# Designing a Minibinder for an Ester Cyclase

The target is an ester cyclase from Thermomicrobia; the sequence shown may be one domain of it.

Target sequence: MSKGIPEVVSGLVDAWNAHDPDRVAEFHAPEYVGHDIVQVRPEIGPEGARRAFCRFLRAFPDLELIPDQLLTEGDHAALLWRIRGTHTGTLLRIPPSGRRLEFTGISMLEIRGDRVVRRFTLWDLAGVLRQIGLLPALPEE

Starting binder sequence: DPTEEFEKYFKIVEDAIDNPTEETKKKGVKALEAMAQLLLDNRDEFSEDTSEEFVEIWLKFNNLLEELDEDDDDFDELEEELE

Predicted structure:
Amino acid sequence: MSKGIPEVVSGLVDAWNAHDPDRVAEFHAPEYVGHDIVQVRPEIGPEGARRAFCRFLRAFPDLELIPDQLLTEGDHAALLWRIRGTHTGTLLRIPPSGRRLEFTGISMLEIRGDRVVRRFTLWDLAGVLRQIGLLPALPEE
Amino acid sequence: DPTEEFEKYFKIVEDAIDNPTEETKKKGVKALEAMAQLLLDNRDEFSEDTSEEFVEIWLKFNNLLEELDEDDDDFDELEEELE
């Protein structure tokens, strides 16, 4: 029997937290297309997913992905998550700041069988830039 | 002087945006990283306007590089800059 969508999502989260790019890649179908709001070009196939994960893992070698809430409908899932990590590698051409970060994101996933076939992710880039020190803090009233 | 260095690097990135070749793109990437490092190391010496200026050119350059080609596929395996 194929796994249910919550089980597939849980397995993917476990692969992220195991820091295992090959295992992350295996959760994605050959026809996988992934979009991240901060990137113009999509991730394609398991190798695209692997490279995208490696960018985060390099920037945050100690990353922890926290699945805060999962909603499912048909073949689709919406995952509200947080990532915690220490910024010790390059992130989007920003050199390491050494700062401890926590930021929120949401991912829309389409899952067919045991594999992710499509993903769209939005995450709090402005919040990350503020924590790193490249944007000013939000003004107080 | 961190402010003079920032402006020097800013112009290098602007040149890469205005005249993107393999050489200017590589210089622009290194300049962008240096600008970010200057801000991180000298935060009290730079205004909020300068931080916003950096973010604007950083977004513009990243988007340009992604639109142009596969050299952006090296993000995961960033190499030492050319010098």

Every structure and binding effect described here is computed, not measured, and any of them may be wrong.

## Helix 3 and the target's Val40 loop

The first design takes the starting binder as the reference and carries two mutations, Val55 to Ala and Phe75 to Leu. Val55, on the binder's helix 3, packs against the target's Leu129 and Leu135. Phe75, on helix 4, has no steady contact. After Val55 to Ala and Phe75 to Leu, the predicted affinity for the target is lower, so the reference stays as it was. Leu75 does gain contacts with the target's Arg51, Cys54 and Arg55, but Ala55 only grazes Leu134 and Leu135. Alanine's smaller side chain probably fills less of the space beside these leucines.

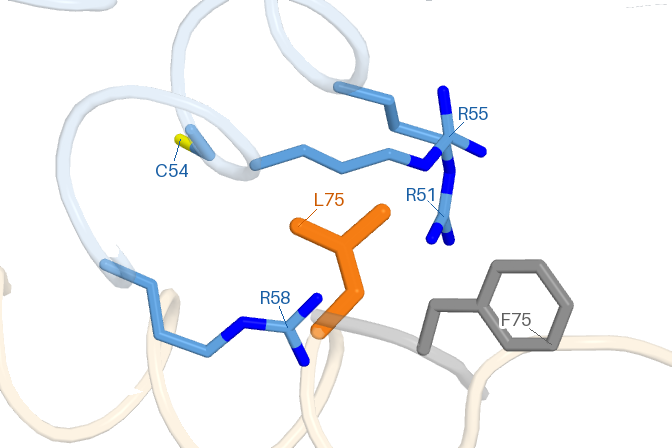
Phe75 to Leu near the target's Arg51, Cys54, Arg55 and Arg58, with the old side chain gray, the new one orange, the target's residues blue, and the old binder laid onto the new pose. Only one of the repeated predictions is pictured each time, with dashes for its possible hydrogen bonds; the description keeps to bonds found in a majority of the models.

The next design changes three acidic residues on helix 3: Glu48 to Asp, Glu66 to Asp and Glu67 to Met. Glu48 packs against the target's Pro136. Glu66 lies against Gln39 and Val40, and its side chain hydrogen-bonds to the backbone of Val40. Glu67 makes only slight contact with Val40. Against the reference, the Glu48 to Asp, Glu66 to Asp, Glu67 to Met variant is predicted to win on affinity, and all three mutations are carried forward. Asp66 now hydrogen-bonds to the backbone of both Val40 and Arg41, while Met67 packs on Val40. A hydrophobic side chain plausibly suits this valine better than a charged one, though the three effects cannot be separated.

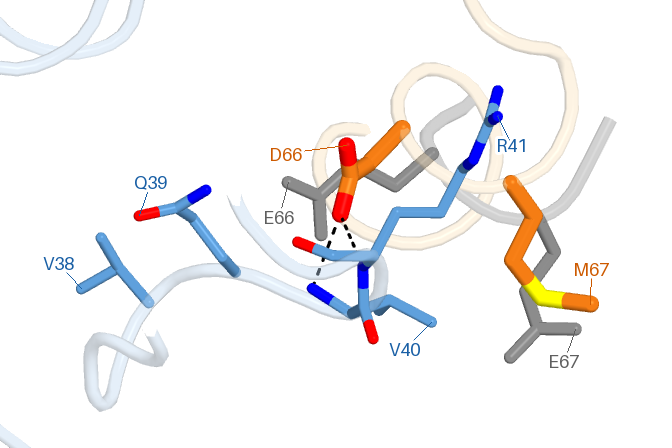
Glu66 to Asp and Glu67 to Met beside the target's Val38, Gln39, Val40 and Arg41.

## The target's 92–95 loop and Leu134

Here Glu33 to Trp on helix 2 is paired with Trp58 to Leu on helix 3. Glu33 merely brushes the target's Arg93 and Pro95. Trp58 packs on Leu92, Ile94, Leu125 and Leu129, and its side chain hydrogen-bonds to the backbone of Leu92. What Glu33 to Trp and Trp58 to Leu produce, where the target is concerned, is much weaker predicted binding; the reference is unchanged. Trp33 gains Thr90, Pro95 and Pro96, but Leu58 keeps only Ile94. Leucine is smaller and cannot replace the lost hydrogen bond, which may account for part of the drop.

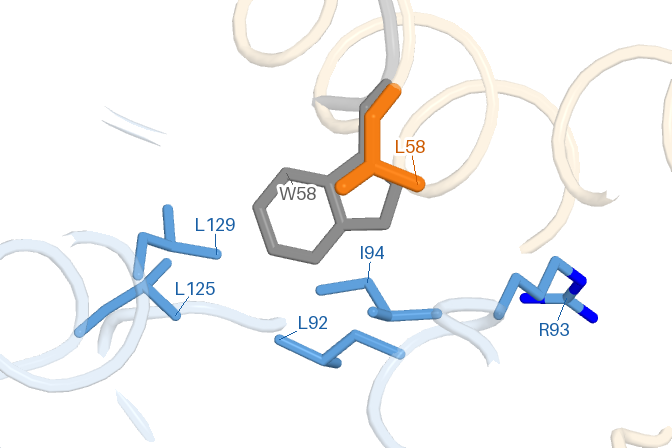
Trp58 to Leu among the target's Leu92, Arg93, Ile94, Leu125 and Leu129.

The following design combines Ala36 to Val, Arg43 to Tyr and Phe54 to Trp. Ala36, on helix 2, packs on the target's Pro95; Arg43, in the loop after it, lightly touches Gly133 and Pro136; Phe54, on helix 3, packs on Leu134. The thing to know about this trio is that it is predicted to weaken the interaction with the target severely, and none of it is kept. Val36 adds Leu134 and Trp54 adds Ile94, yet Tyr43 has no steady contact, and the binder's Leu40 loses Ser97 and Ile132. The bulkier side chains at 36 and 54 may crowd this region.

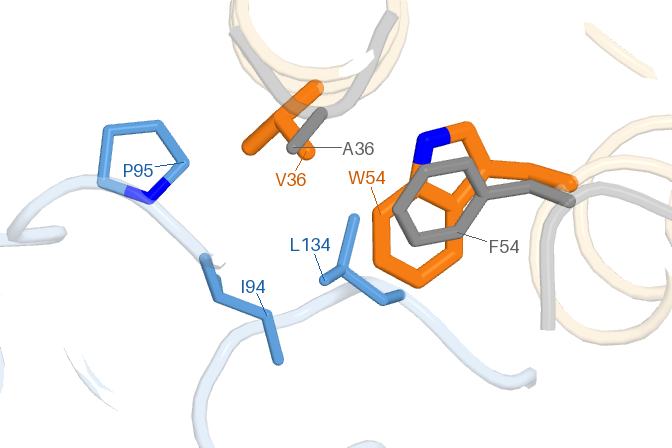
Ala36 to Val and Phe54 to Trp near the target's Ile94, Pro95 and Leu134.

Next come Glu52 to Pro on helix 3, with Asp74 to Lys and Leu78 to Phe on helix 4. Glu52 packs on the target's Pro136, Asp74 forms a salt bridge with Arg58, and Leu78 lies loosely against Leu57 and Arg58. The Glu52 to Pro, Asp74 to Lys, Leu78 to Phe variant is thought to leave this binder less able to bind the target, so the reference stands. None of the three new residues holds a steady contact. Lysine carries the wrong charge for a surface rich in arginine, which is a likely contributor.

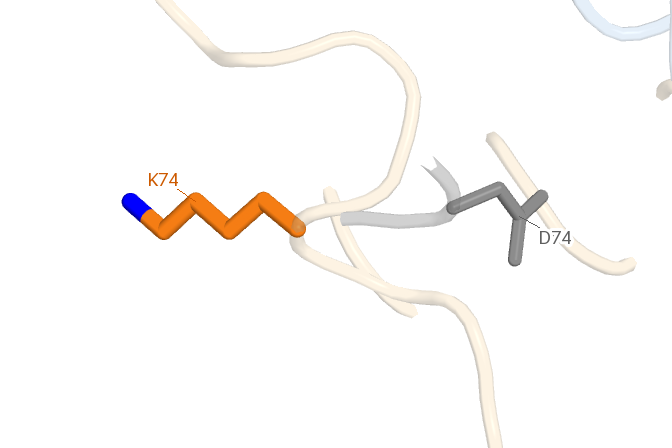
Asp74 to Lys, with the old binder laid onto the new pose and no target residue close enough to be drawn.

## Helix 2 over Pro95 and Leu134

This design carries Leu40 to Met on helix 2 and Asp69 to Gly in the loop before helix 4. Leu40 packs on the target's Ser97, Ile132 and Leu134; Asp69 hardly reaches Arg41. With Leu40 to Met and Asp69 to Gly, predicted binding improves over the reference, and both mutations are carried forward. Met40 keeps the old contacts and adds Pro95, perhaps because its side chain is long and flexible. Gly69 touches Arg41 as lightly as before.

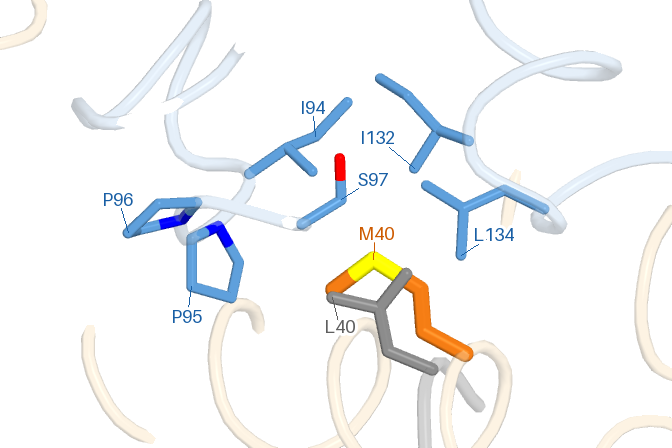
Leu40 to Met near the target's Ile94, Pro95, Pro96, Ser97, Ile132 and Leu134.

Three mutations follow: Val29 to Glu on helix 2, Val55 to Thr on helix 3 and Asp71 to Glu in the loop. Val29 packs on the target's Arg93, and Val55 on Leu129 and Leu135. Asp71 forms salt bridges with Arg41 and Arg51, while its backbone hydrogen-bonds to Arg93. After these changes, the affinity for the target is predicted to be lower, and the reference is retained. Glu29 gains a salt bridge with Arg93, and Glu71 pairs with Arg51 and Arg55, but Thr55 loses Leu129. Threonine is more polar than valine, a likely drawback beside leucines.

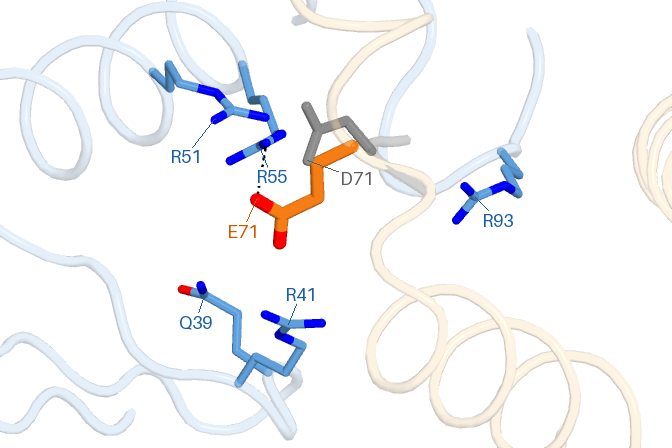
Asp71 to Glu among the target's Gln39, Arg41, Arg51, Arg55 and Arg93.

The next trio is Leu39 to Phe on helix 2, with Ser51 to Tyr and Phe54 to His on helix 3. Leu39 and Phe54 both pack on the target's Leu134, and Ser51 on Pro136. Against the reference, the Leu39 to Phe, Ser51 to Tyr, Phe54 to His variant loses heavily on predicted affinity and is set aside. The model does not place this binder reliably, so its contacts cannot explain the result.

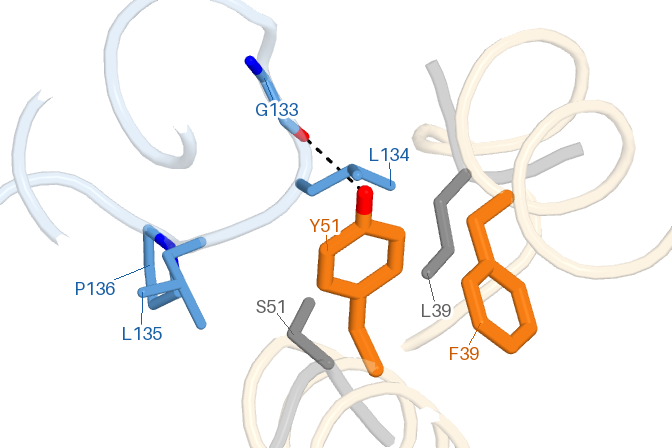
Leu39 to Phe and Ser51 to Tyr near the target's Gly133, Leu134, Leu135 and Pro136.

Ala36 to Trp, Trp58 to Tyr and Asp72 to Met are tried together. Ala36 packs on the target's Pro95 and Leu134. Trp58 spans Leu92, Ile94, Leu125 and Leu129 and hydrogen-bonds to the backbone of Leu92. Asp72, on helix 4, forms a salt bridge with Arg55. What the three mutations produce, where the target is concerned, is far weaker predicted binding, and the reference stays. Again the modelled placement is too uncertain to interpret, though losing the negative charge at 72 is a plausible cost.

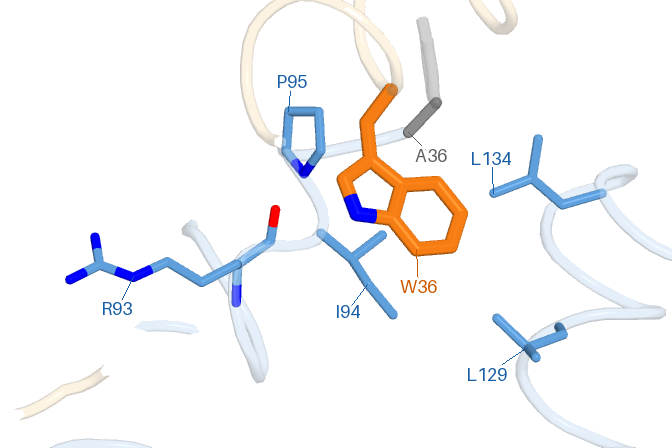
Ala36 to Trp near the target's Arg93, Ile94, Pro95, Leu129 and Leu134.

## Loop residue 71 and its surroundings

This design has Ser51 to Leu and Met67 to Ile on helix 3, plus Asp71 to Gln in the loop. Ser51 packs on the target's Pro136 and Met67 on Val40; Asp71 has its salt bridges with Arg41 and Arg51 and its backbone bond to Arg93. The thing to know about this set is that it is predicted to leave the interaction with the target about as it was, so the reference does not change. Leu51 reaches Leu134 and Leu135 as well as Pro136, Ile67 still packs on Val40, and Gln71 has no steady contact. Hydrophobic gains at 51 may offset the charge lost at 71.

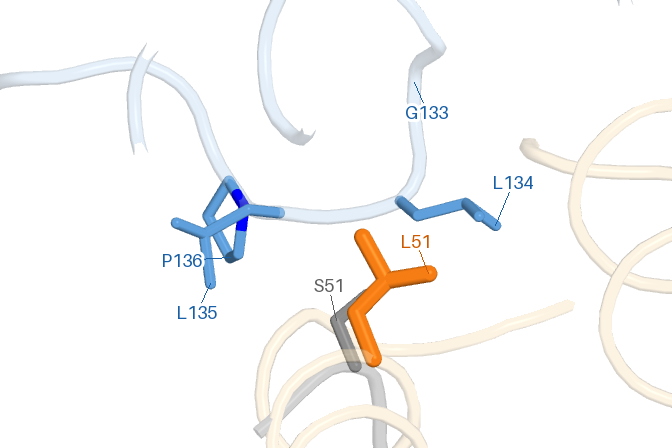
Ser51 to Leu near the target's Gly133, Leu134, Leu135 and Pro136.

Leu32 to Val on helix 2 now joins Asp71 to Met. Leu32 scarcely touches the target's Arg93, and Asp71 has the contacts just described. The Leu32 to Val, Asp71 to Met variant is thought to leave this binder better able to bind the target, and both mutations enter the reference. Val32 touches Arg93 no more than before. Met71 gives up the salt bridges but packs on Val38 and Gln39 and keeps its backbone bond to Arg93. Its hydrophobic side chain may repay the lost charge, although the pair is untested separately.

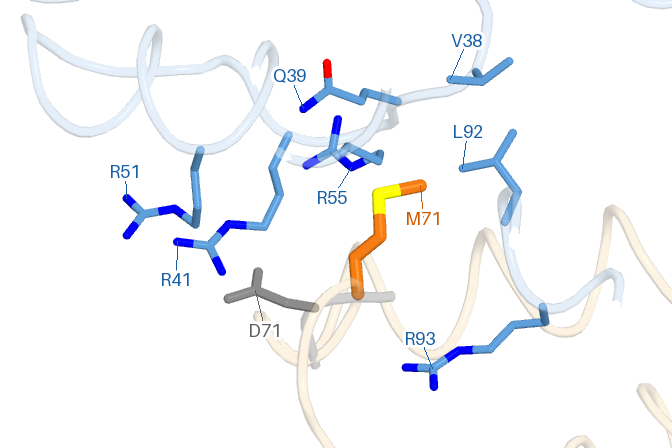
Asp71 to Met among the target's Val38, Gln39, Arg41, Arg51, Arg55, Leu92 and Arg93.

Two helix 3 residues become phenylalanine: Trp58 and Asp66. Trp58 still has its four hydrophobic neighbors and its bond to the Leu92 backbone; Asp66 packs on the target's Gln39 and Val40 and hydrogen-bonds to the backbone of Val40 and Arg41. With Trp58 to Phe and Asp66 to Phe, predicted binding deteriorates versus the reference, which is kept. Phe58 retains only Leu92 and Ile94, and Phe66 packs on Gln39 and Leu92. Phenylalanine's side chain cannot form the hydrogen bonds lost at either position, a likely part of the cost.

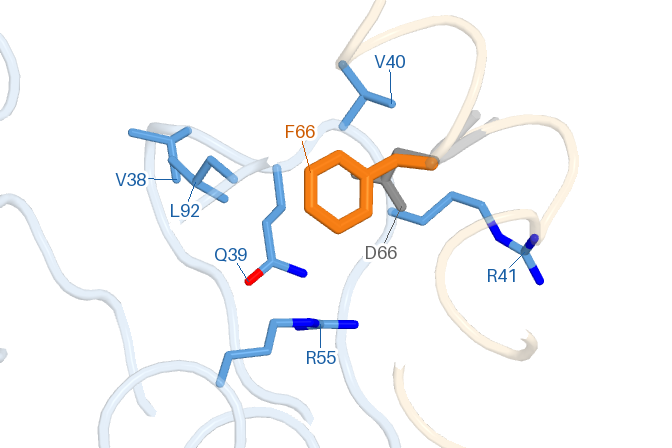
Asp66 to Phe among the target's Val38, Gln39, Val40, Arg41, Arg55 and Leu92.

Ala36 to Pro, Leu65 to Glu and Phe75 to Met come next. Ala36 packs on the target's Pro95 and Leu134, while Leu65 and Phe75 only skim Arg93. After these mutations, the predicted affinity for the target is much lower, and the reference holds. Glu65 gains a salt bridge with Arg93, Met75 packs on Arg50 and Arg51, and Pro36 adds Ile94. However, the binder's Glu33, Gln37 and Met40 all lose Pro95. Proline tends to disturb helices, which could explain the shift.

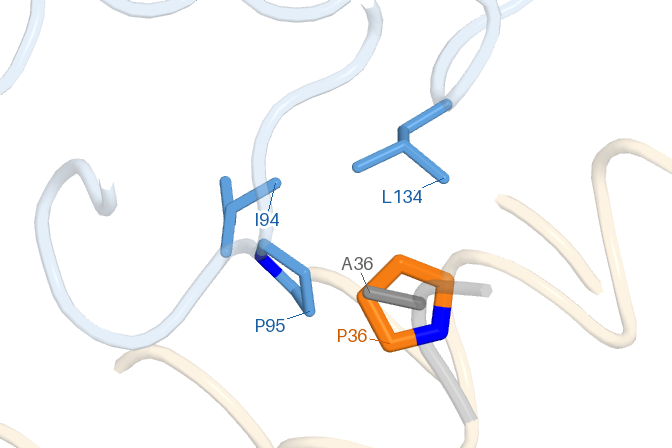
Ala36 to Pro near the target's Ile94, Pro95 and Leu134.

## The arginine face and the helix 3 contacts

Asp48 to Val, Gly69 to Asp and Asp72 to Val are combined, the second restoring the starting residue. Asp48 packs on the target's Pro136, Gly69 grazes Arg41, and Asp72 forms a salt bridge with Arg55. Against the reference, the Asp48 to Val, Gly69 to Asp, Asp72 to Val variant loses by a wide margin on predicted affinity and is dropped. Val48 still packs on Pro136 and the backbone of Asp69 bonds to Arg41, but Val72 has no steady contact. An uncharged valine cannot pair with arginine, a probable contributor.

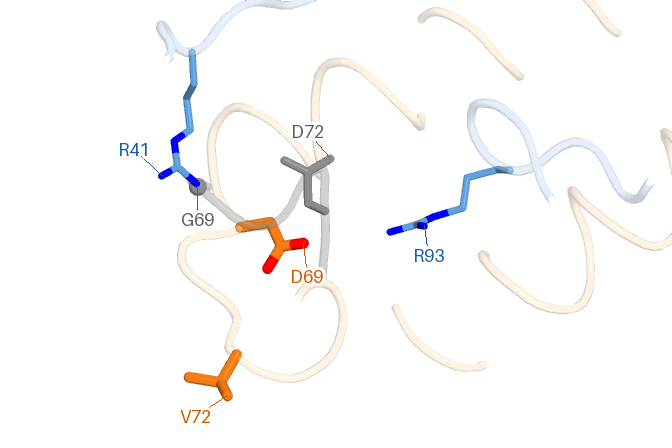
Gly69 to Asp and Asp72 to Val near the target's Arg41 and Arg93, with the old binder laid onto the new pose.

Glu33 to Asp, Trp58 to Phe and Asn62 to Thr form the next set. Glu33 packs on the target's Arg93 and Pro95, Trp58 keeps its broad contact, and the side chain of Asn62 hydrogen-bonds to the backbone of Leu92. What this set produces, where the target is concerned, is much weaker predicted binding; the reference remains. Asp33 barely makes contact, Phe58 loses Leu125 and Leu129, and Thr62 packs on Arg93 without the bond to Leu92. The lost polar contacts at 58 and 62 may both matter.

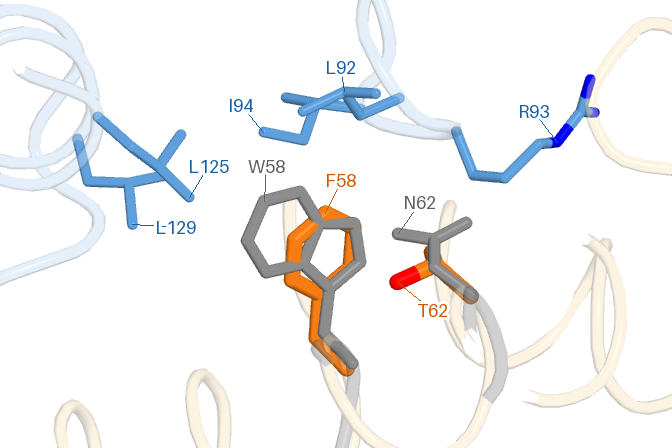
Trp58 to Phe and Asn62 to Thr among the target's Leu92, Arg93, Ile94, Leu125 and Leu129.

On helix 1, Asp15 and Asp18 both become Glu. Neither has a steady contact with the target. The thing to know about Asp15 to Glu and Asp18 to Glu is that they are predicted to leave the interaction with the target essentially alone, and they are not adopted. The new residues remain out of contact and keep the same charge, so little change is unsurprising.

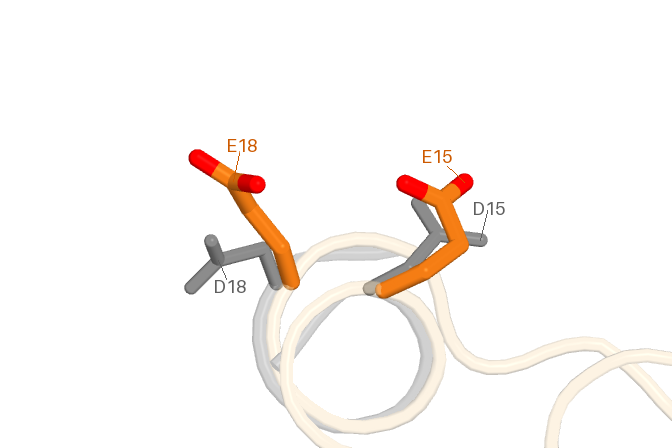
Asp15 to Glu and Asp18 to Glu, with no target residue close enough to be drawn.

Arg43 to Tyr returns, now with Asp72 to Glu. Arg43 lightly touches the target's Gly133 and Pro136, and Asp72 holds its salt bridge with Arg55. The Arg43 to Tyr, Asp72 to Glu variant is thought to leave this binder less able to bind the target, and the reference is unchanged. Tyr43 just touches Gly133, and Glu72 only brushes Arg51. The charge at 72 is preserved, but the longer side chain apparently does not keep the salt bridge.

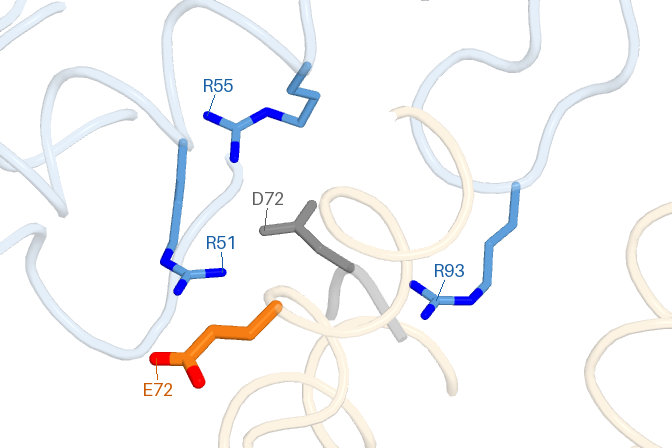
Asp72 to Glu among the target's Arg51, Arg55 and Arg93.

Asn63 to Gln and Leu68 to Phe alter helix 3. Asn63 packs on the target's Val40, and Leu68 barely meets Arg41. With Asn63 to Gln and Leu68 to Phe, predicted binding holds roughly steady versus the reference, and neither is carried forward. Both new residues make much the same contacts as the old, which fits the result.

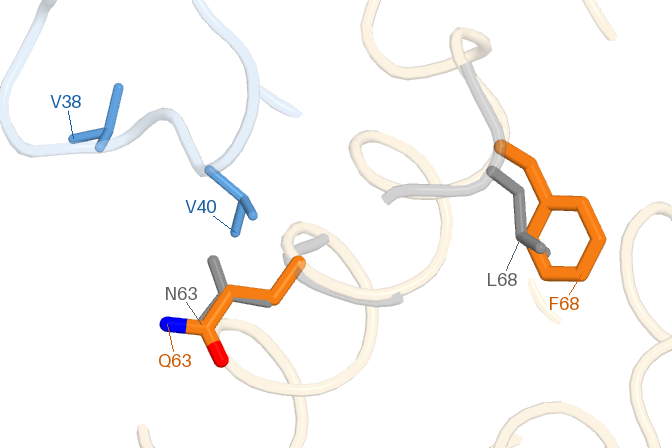
Asn63 to Gln and Leu68 to Phe near the target's Val38 and Val40.

Three helix 3 mutations are made together: Ser51 to Leu, Glu52 to Tyr and Trp58 to Leu. Ser51 loosely touches the target's Leu134, Leu135 and Pro136; Glu52 packs on Pro136; Trp58 has its four hydrophobic neighbors and its bond to the Leu92 backbone. After Ser51 to Leu, Glu52 to Tyr and Trp58 to Leu, the predicted affinity for the target is higher, and all three join the reference. Leu58 again keeps only Ile94, but Leu51 packs firmly on all three residues and Tyr52 covers Leu135 and Pro136. These added hydrophobic contacts may outweigh what Trp58 gave up.

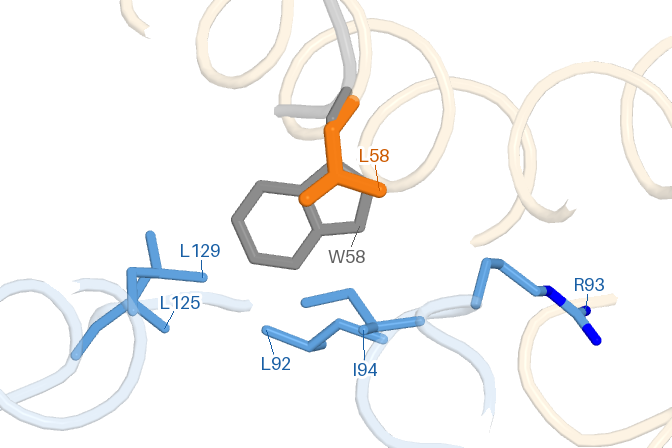
Trp58 to Leu among the target's Leu92, Arg93, Ile94, Leu125 and Leu129.

This last reference is the best design overall, and its predicted binding is far better than that of the starting binder.

Final binder sequence: DPTEEFEKYFKIVEDAIDNPTEETKKKGVKAVEAMAQLLMDNRDEFSDDTLYEFVEILLKFNNLLDMLGEMDDDFDELEEELE

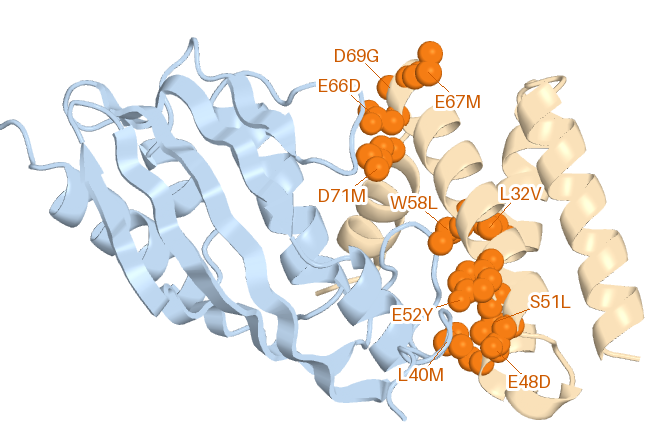
The whole final complex, with the target pale blue, the binder pale orange, and the side chains that differ from the start shown as orange spheres.

## What this target wants from a binder

The predictions favor a hydrophobic patch facing the target's Pro95, Leu134, Leu135 and Pro136. On helix 2, that means a small Ala36, with Leu39 and a flexible Met40; the designs with Val, Trp or Pro at 36 all fare far worse, though always alongside other mutations. On helix 3, Leu51, Tyr52, Phe54 and Val55 continue the patch. Pro52 and the smaller or more polar replacements for Val55 appear only in weaker designs.

Position 58 depends on its company. Leu58 appears in a much weaker design with Trp33 and in the best one with Leu51 and Tyr52, so Trp58 is useful but not indispensable.

Around the target's Val40, Asp66 suits the exposed backbone and Met67 the valine itself. Met71 beside Gln39 looks favorable, even without the salt bridges of Asp71.

Against Arg51, Arg55 and Arg58, the predictions favor acidic residues on helix 4. Asp72 is the clearest case, since Met, Val and even Glu there all accompany losses; Lys at 74 does too. Because nearly every design mixes mutations, these are preferences to test, one position at a time, rather than settled rules.